# Reading a Nanobody Interface on a RelE/ParE Family Toxin

## The site and its chemistry

The target is a type II toxin-antitoxin system toxin of the RelE/ParE family, from Verrucomicrobiota. Such toxins are the harmful half of bacterial pairs whose other half, the antitoxin, keeps them in check.

Target sequence: MSRTLLYHSAIQREIRGILNYYEDISEQLADDFWDELTSAFDYARRFPFLHHFDPSGRRRCNLKRFPYHFLFLVTDLEIKVTVVRHNSRNPDYGALRR

The binder is a nanobody, a single antibody domain that reaches its target mainly through three loops, CDR1 to CDR3. Residues in both chains are numbered sequentially.

Starting binder sequence: QVQLQESGGGLVQAGDSLRLSCAASGRTGYLLSMGWFRQAPGKEREFVAASGRGTYYADSVKGRFTISRNNAKNTVYLQMNSLKPEDTAVYYCVAGILVIDLRARLLDGYDYWGQGTQVTVSS

Here is the predicted structure of the unmutated complex.
């Protein structure tokens, strides 16, 4: 079954900030980050229950190449990404978003 | 950087049609949504239409305006039919990363803005 992939309203600003950061280093790094992130979103949508839980109780997907992860909620019909943050970010940041 | 270039604005009479175009150039691979806002003299910018994961229209233009998109050219179009004097405004092309349904009508949902093109509809 295919769940709908949804995003909290803050996700756009979080991704924009990260892309701007990598663009300042190199355009290729920004492209690589975007490709990995969007692939990881799709993987989480397709196989949500293969993802471990963050201490907040949300499902978590760690990126491989980049020091970022996202948290998400799963329902019968939807996967909702609620935060994209750096691995070193305060673990309370965005953790309770619905 | 992304640049947006509008074209197609002008002076027309009420009842006429006009087609706006907006081409995105630069690093366009992140752009998932494109659309249009407008600003009449003395008023705030207002949403007109957007094309992203869905298609959205302001109530004031539904049935008269049609947004369409050529993704291969990173170009969005606004076909404006049955134009009224109230449609007079500067029309801004907008584009954004991952603009969700709830934010598709909001100014802060879009990362990039064009220079604007004037549309003037006379009686």
């Amino acid at each position: 079954m295919s769940r709908t992939l949804l995003y909290h309203s803050a996700i756009q600003r979080e991704i924009r900030g990260i892309l701007n950061y990598y663009e300042d280093i190199s355009e290729q790094l920004a492209d690589d980050f975007w490709d990995e992130l969007t692939s990881a979103f799709d993987y989480a949508r397709r196989f949500p229950f293969l993802h471990h839980f963050d201490p907040s109780g949300r499902r978590r997907c760690n990126l491989k190449r980049f020091p970022y992860h996202f948290l998400f909620l799963v329902t019968d019909l939807e996967i909702k990404v609620t935060v994209v943050r750096h691995n070193s970010r305060n673990p309370d940041y965005g953790a309770l978003r619905r | 950087q992304v640049q947006l270039q509008e074209s197609g604005g002008g002076l027309v009479q009420a009842g006429d049609s006009l087609r706006l175009s907006c081409a995105a150039s630069g690093r366009t691979g992140y752009l998932l949504s494109m659309g249009w806002f407008r600003q009449a003299p003395g008023k705030e910018r207002e949403f007109v239409a957007a094309s992203g994961r869905g298609t959205y229209y302001a109530d004031s233009v539904k049935g008269r305006f049609t947004i369409s998109r050529n993704n291969a050219k990173n170009t969005v179009y606004l076909q404006m039919n049955s134009l009224k004097p109230e449609d007079t405004a500067v029309y801004y092309c907008v584009a954004g990363i991952l603009v969700i349904d709830l934010r598709a009508r909001l100014l802060d949902g879009y990362d990039y803005w064009g220079q604007g093109t004037q549309v003037t509809v006379s009686s």

The chemical problem is a mixed surface. One stretch of target helix carries the acids E23, E27, D31 and D35, with the aromatic W34 among them. Nearby lie greasy residues (L6, I11, I15, L19), the ring of Y7, the polar Q12 and the basic R16. A binder must satisfy charge, grease and polarity within a small area.

In the starting model, binder R27 forms salt bridges with E23, E27 and D31, while binder Y30 and L32 rest against W34. From CDR3, L98 and I100 meet Y7, and D111 pairs with R16. Structures and outcomes alike are computed: the direction of every binding change is a prediction that no experiment has confirmed.

Each design below is compared with the parent, the best design so far.

## The W34 contact and the CDR3 loop

For the L32→Q/R105→G design, with one substitution in CDR1 and one in CDR3, which way does binding move?

Result: Downward; binding is predicted to deteriorate, and the parent stays. In the parent, L32 lies against target W34, while R105 has no lasting contact with the target. The model of the new design is too uncertain to show what replaces them. The contacts therefore do not explain the loss, and neither substitution can be singled out.

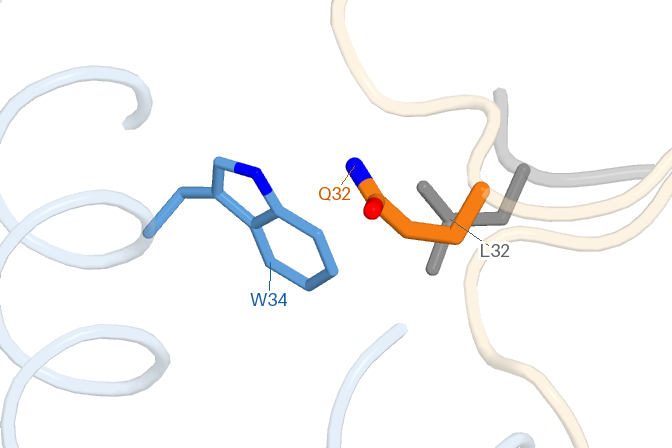
Close-up of L32→Q near target residue W34, with the old side chain in gray, the new one in orange and the target's residue in blue. Each close-up shows one of several predicted models, with close polar atoms joined by dashes; only those that persist from model to model count as bonds in the text.

Does G96→I/Y110→S, both in CDR3, improve binding, or is it a liability?

Result: It is a predicted liability, and the parent stays. G96 only grazes target Q12, and Y110 has no stable partner. No reliable arrangement emerges for the new side chains. One possible reason is crowding, since isoleucine puts a branched side chain where glycine has none.

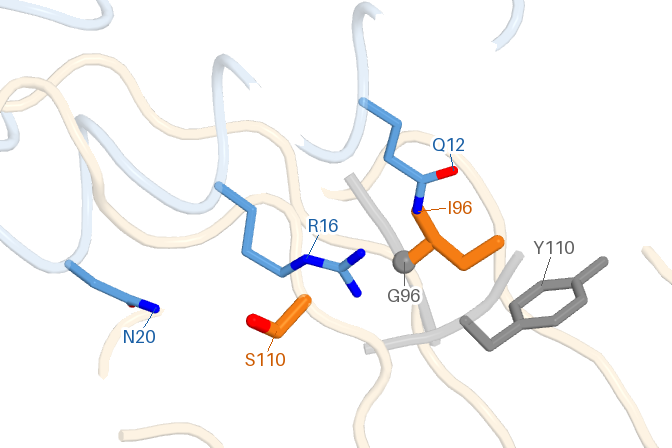
Close-up of Y110→S and G96→I, with the variant laid onto the earlier design's pose, near target residues Q12, R16 and N20.

Should I100→R/R103→E, again in CDR3, be considered a downgrade from the parent?

Result: Yes, a predicted downgrade, so the parent is kept. I100 sits against target Y7 and S9, and R103 touches S9 lightly. The new contacts cannot be read with confidence. The charge reversal at 103 may contribute, but the pair does not show which substitution matters more.

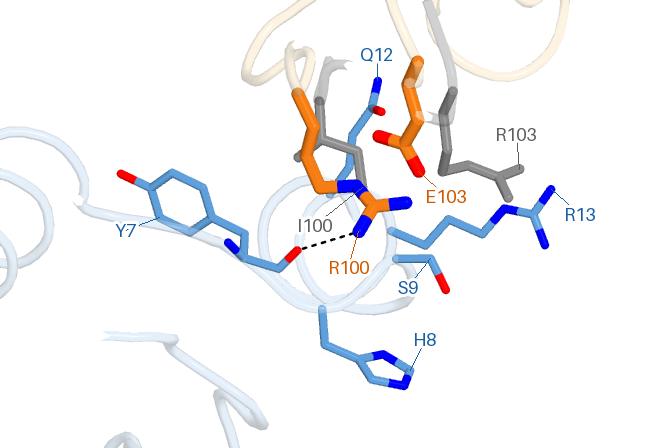
Close-up of I100→R and R103→E near target residues Y7, H8, S9, Q12 and R13.

What is the verdict on L98→H/R103→H: tighter, looser or the same?

Result: Looser, by prediction; the parent is unchanged. L98 is a greasy side chain resting on target Y7, and R103 makes its slight contact with S9. Where the two histidines settle is unclear. Histidine is more polar than leucine, so it probably suits the spot beside Y7 less well.

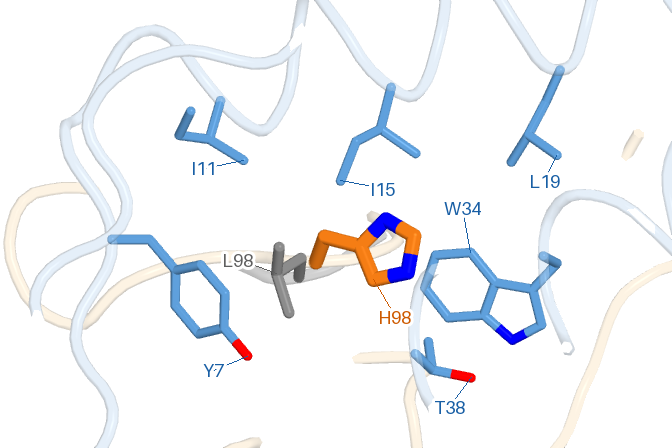
Close-up of L98→H, with the variant laid onto the earlier design's pose, near target residues Y7, I11, I15, L19, W34 and T38.

What consequence does L32→G/L102→D/G109→A have for binding?

Result: Binding is predicted to become stronger, and this design becomes the new parent. G32 gives up the contact with target W34, D102 brushes L6, and A109 keeps the hydrogen bond from its backbone to Q12. Elsewhere, I97 now rests on Q12 and I15, and L98 reaches I11. In exchange, I97 loses its backbone hydrogen bond to Q12, and Y30 loses some contact with A30 and D31. The added greasy contacts may outweigh these losses, though the three substitutions cannot be ranked.

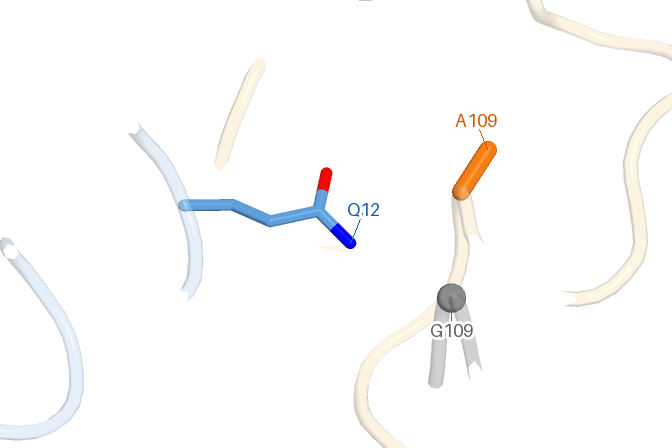
Close-up of G109→A near target residue Q12.

## CDR1 against the acidic helix

For the R27→L/Y30→R design, both substitutions in CDR1, which way does binding move?

Result: Downward, according to the prediction, and the parent stays. R27 forms salt bridges with target E23, E27 and D31, and its side chain also bonds to the backbone of E27. L27 keeps only the packing on E23 and E27. R30 does form salt bridges with E23 and D31, while still lying against L19 and W34. The likely cost is the lost positive charge at 27, which the new arginine next door does not appear to repay.

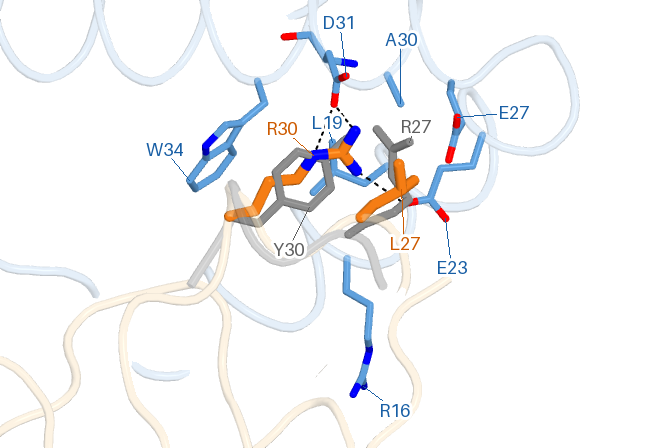
Close-up of Y30→R and R27→L near target residues R16, L19, E23, E27, A30, D31 and W34.

Does G32→Q/V99→T, one substitution in each loop, improve binding, or is it a liability?

Result: It improves binding, by prediction, and becomes the new parent. G32 had no steady partner, whereas Q32 lies against target W34. Position 99 merely skims Y7 before and after. Two contacts with Q12 disappear, one from I97 and one from the backbone of A109. Glutamine's longer side chain plausibly helps by restoring contact with W34. Q32 also appeared in the first design, which was predicted to lose, so its value seems to depend on its companions.

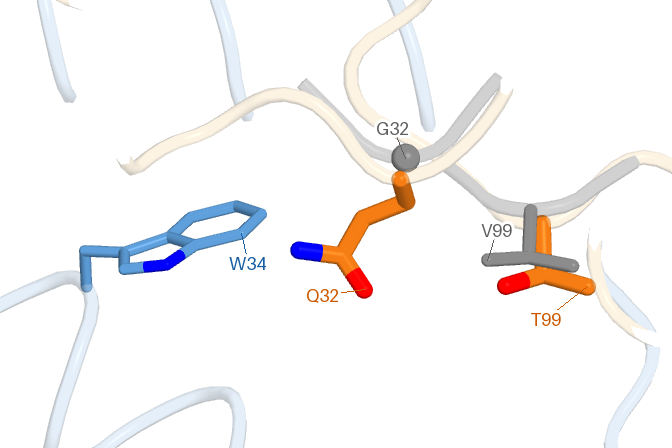
Close-up of V99→T and G32→Q near target residue W34.

Should R27→N/Q32→D, both in CDR1, be considered a downgrade from the parent?

Result: Yes, and a large one by prediction; the parent stays. R27 holds its salt bridges to target E23, E27 and D31, and Q32 rests on W34. The replacements have no trustworthy placement. Charge offers a likely reason: the design removes a positive group and adds a negative one beside an acidic helix.

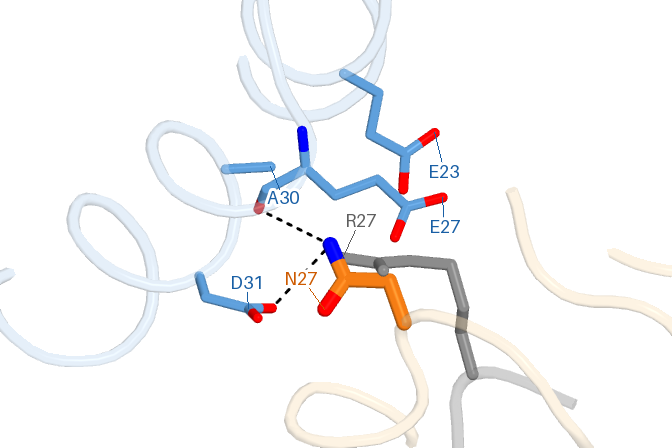
Close-up of R27→N near target residues E23, E27, A30 and D31.

## The CDR3 tip beside L6, Y7 and Q12

What is the verdict on D102→V/R103→L: tighter, looser or the same?

Result: Much looser, the prediction says, so the parent is retained. D102 makes slight contact with target L6, and R103 sits against S9. The model does not fix the new side chains firmly enough to compare. Swapping two charged residues for greasy ones may leave the loop tip poorly suited to its partly polar surroundings.

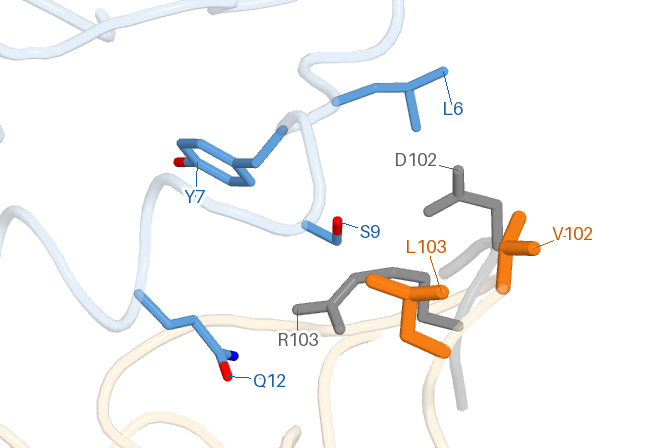
Close-up of R103→L and D102→V near target residues L6, Y7, S9 and Q12.

What consequence does T99→D/I100→R have for binding?

Result: Binding is predicted to become stronger, and this design is the new parent. D99 still only skims target Y7. I100 had no settled contact in this parent, but R100 hydrogen-bonds to Q12. L98 also gains contact with I15, while R103 leaves S9. A plausible reason is that arginine's side chain can hydrogen-bond to a polar partner, which isoleucine's cannot. The same I100→R was predicted to lose alongside R103→E, so background matters here too.

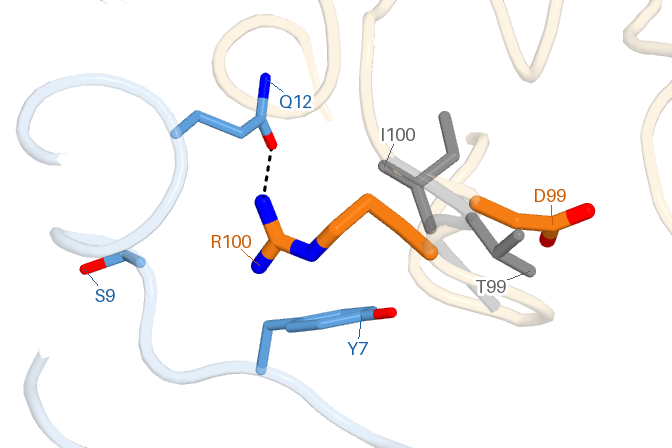
Close-up of I100→R and T99→D near target residues Y7, S9 and Q12.

## The greasy and aromatic contacts of both loops

For the Y30→D/I97→T design, which way does binding move?

Result: Sharply downward, by prediction; the parent stays. Y30 rests on target L19 and W34 and hydrogen-bonds to D31, and I97 sits against I15. No dependable contacts can be given for the new pair. Aspartate probably suffers from repulsion, as it brings negative charge next to D31.

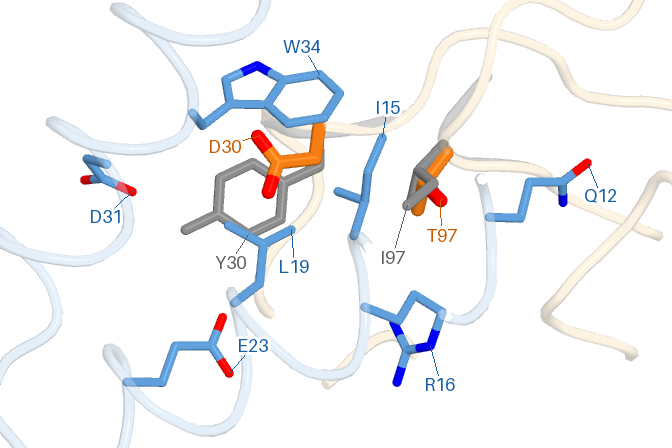
Close-up of Y30→D and I97→T, with the variant laid onto the earlier design's pose, near target residues Q12, I15, R16, L19, E23, D31 and W34.

Does Y30→F/Y110→D improve binding, or is it a liability?

Result: It is a serious liability in the prediction, and the parent stays. Y30 uses both its ring, on target L19 and W34, and a hydrogen bond to D31. Y110 lightly touches Q12. The modelled positions of the new residues are unsettled. Phenylalanine keeps the ring but lacks the hydroxyl, so losing the bond to D31 may be part of the cost; Y110→D could also contribute.

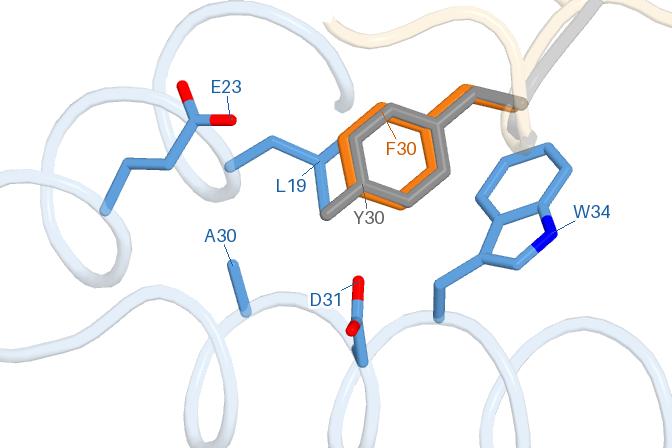
Close-up of Y30→F near target residues L19, E23, A30, D31 and W34.

Should A109→T/Y110→Q, neighbors in CDR3, be considered a downgrade from the parent?

Result: Yes, a large predicted downgrade; the parent is kept. A109 loses its backbone hydrogen bond to target Q12, and T109 finds no lasting partner. Q110 gains packing on R13 and a backbone hydrogen bond to R16, and the backbone of I97 now bonds to Q12. Farther off, R27 loses its bond to the backbone of E27, and D111 its packing on R16. With gains and losses so mixed, the contacts do not account for the size of the drop.

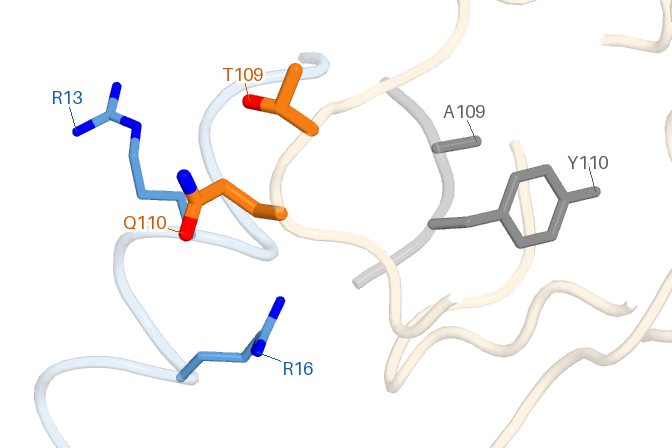
Close-up of Y110→Q and A109→T, with the old binder laid onto the new pose, near target residues R13 and R16.

What is the verdict on L98→F/Y112→F: tighter, looser or the same?

Result: Far looser, by prediction, and the parent remains. L98 nestles among target Y7, I11, Q12 and I15, while Y112 lies against R16. The new arrangement is not modelled clearly. Phenylalanine is greasy too, so its larger size may be what fits badly at 98, though Y112→F may share the blame.

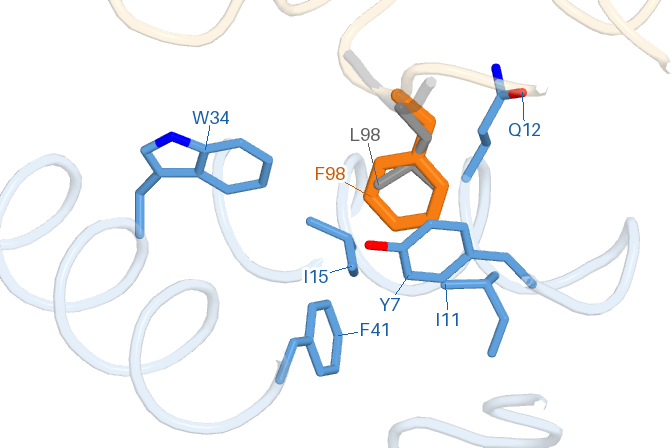
Close-up of L98→F near target residues Y7, I11, Q12, I15, W34 and F41.

What consequence does I97→Y/L98→W/R100→S have for binding?

Result: Binding is predicted to become much weaker; the parent stays. I97 rests on target I15, L98 touches Y7, I11, Q12 and I15, and R100 hydrogen-bonds to Q12. None of the three replacements has a clear position. Two bulky aromatics in place of smaller greasy side chains probably strain the fit, but the trio cannot be untangled.

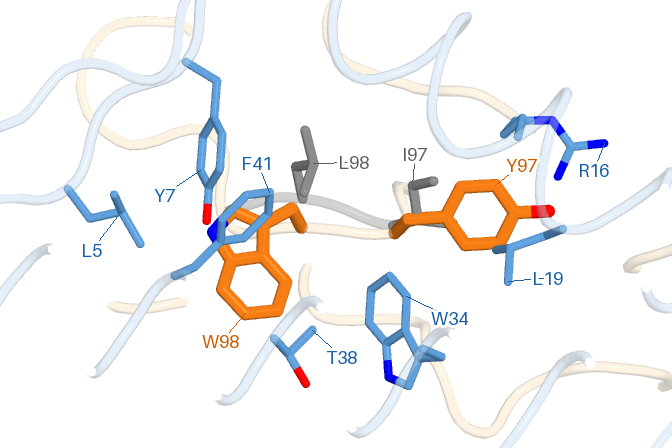
Close-up of L98→W and I97→Y, with the variant laid onto the earlier design's pose, near target residues L5, Y7, R16, L19, W34, T38 and F41.

## The outer edges of the loops

For the G29→Y/D101→P design, with one substitution in CDR1 and one in CDR3, which way does binding move?

Result: Upward; binding is predicted to improve, and this is the new parent. G29 only grazes target W34, whereas Y29 lies against D31, W34 and D35 and hydrogen-bonds to D35. D101 skims T4, L5 and L6, while P101 settles on L6, joined there by D102. Y30 gains a hydrogen bond to E23, and L98 loses contact with I15. Tyrosine likely helps by offering a ring and a hydroxyl where glycine offers neither, but proline's share is unknown.

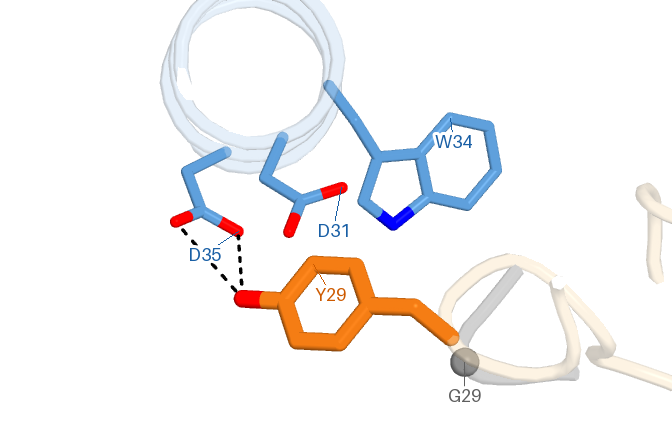
Close-up of G29→Y near target residues D31, W34 and D35.

Does Y56→N/L106→R, in CDR2 and CDR3, improve binding, or is it a liability?

Result: Neither; it is predicted to be about neutral, and the parent stays. None of the four side chains, old or new, has a lasting contact with the target. That probably explains why so little changes.

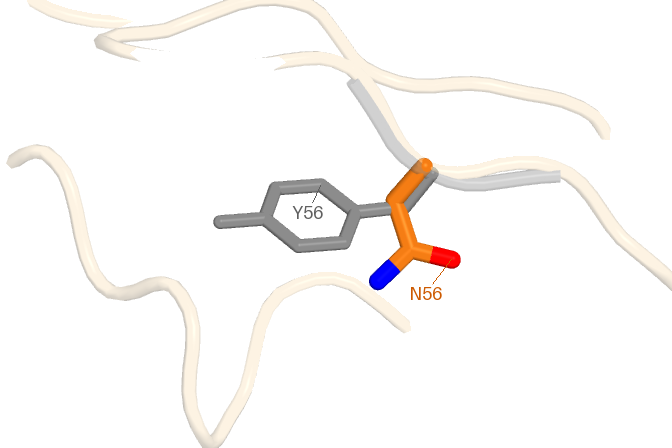
Close-up of Y56→N, where no target residue is close enough to be drawn.

The best design overall is therefore the G29→Y/D101→P design, which also carries the earlier accepted substitutions. Relative to the start it has G29→Y, L32→Q, V99→D, I100→R, D101→P, L102→D and G109→A, and its predicted binding is far better.

Final binder sequence: QVQLQESGGGLVQAGDSLRLSCAASGRTYYLQSMGWFRQAPGKEREFVAASGRGTYYADSVKGRFTISRNNAKNTVYLQMNSLKPEDTAVYYCVAGILDRPDRARLLDAYDYWGQGTQVTVSS

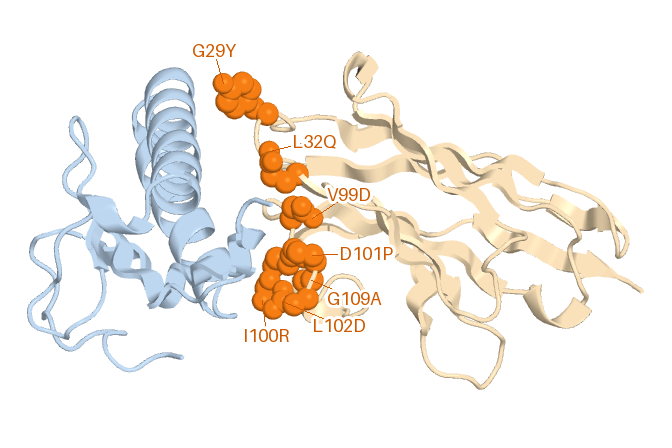
The whole final complex, with the target in pale blue, the binder in pale orange and the side chains that differ from the start shown as orange spheres.

## What this target wants from a binder

The predictions favor a positive CDR1 residue facing the acidic helix. R27 answers E23, E27 and D31, and both designs that replace it are predicted to lose. Beside it, they favor tyrosine at 30, which combines a ring for L19 and W34 with hydrogen bonding to the acids; arginine, aspartate and phenylalanine all appear in losing designs. Tyrosine at 29 extends this pattern to D35, and glutamine at 32 can cover W34 in the right background.

In CDR3, the predictions favor medium-sized greasy side chains at 97 and 98, facing I15, I11 and Y7. Polar or bulky aromatic replacements there occur only in losing designs. Arginine at 100 suits Q12, but only with suitable companions. Proline at 101 and aspartate at 102 are compatible with L6, and alanine is accepted at 109, where threonine appears in a large predicted loss. Keeping R103 and Y110 looks prudent, since every design that changes either one is predicted to lose.

The main things to avoid are added negative charge near E23, E27 and D31, and oversized side chains at 98. These lessons keep some doubt, because every substitution was tried in company. One question remains open: binder R53 sits close to target R45, a pairing of like charges that no design here tests.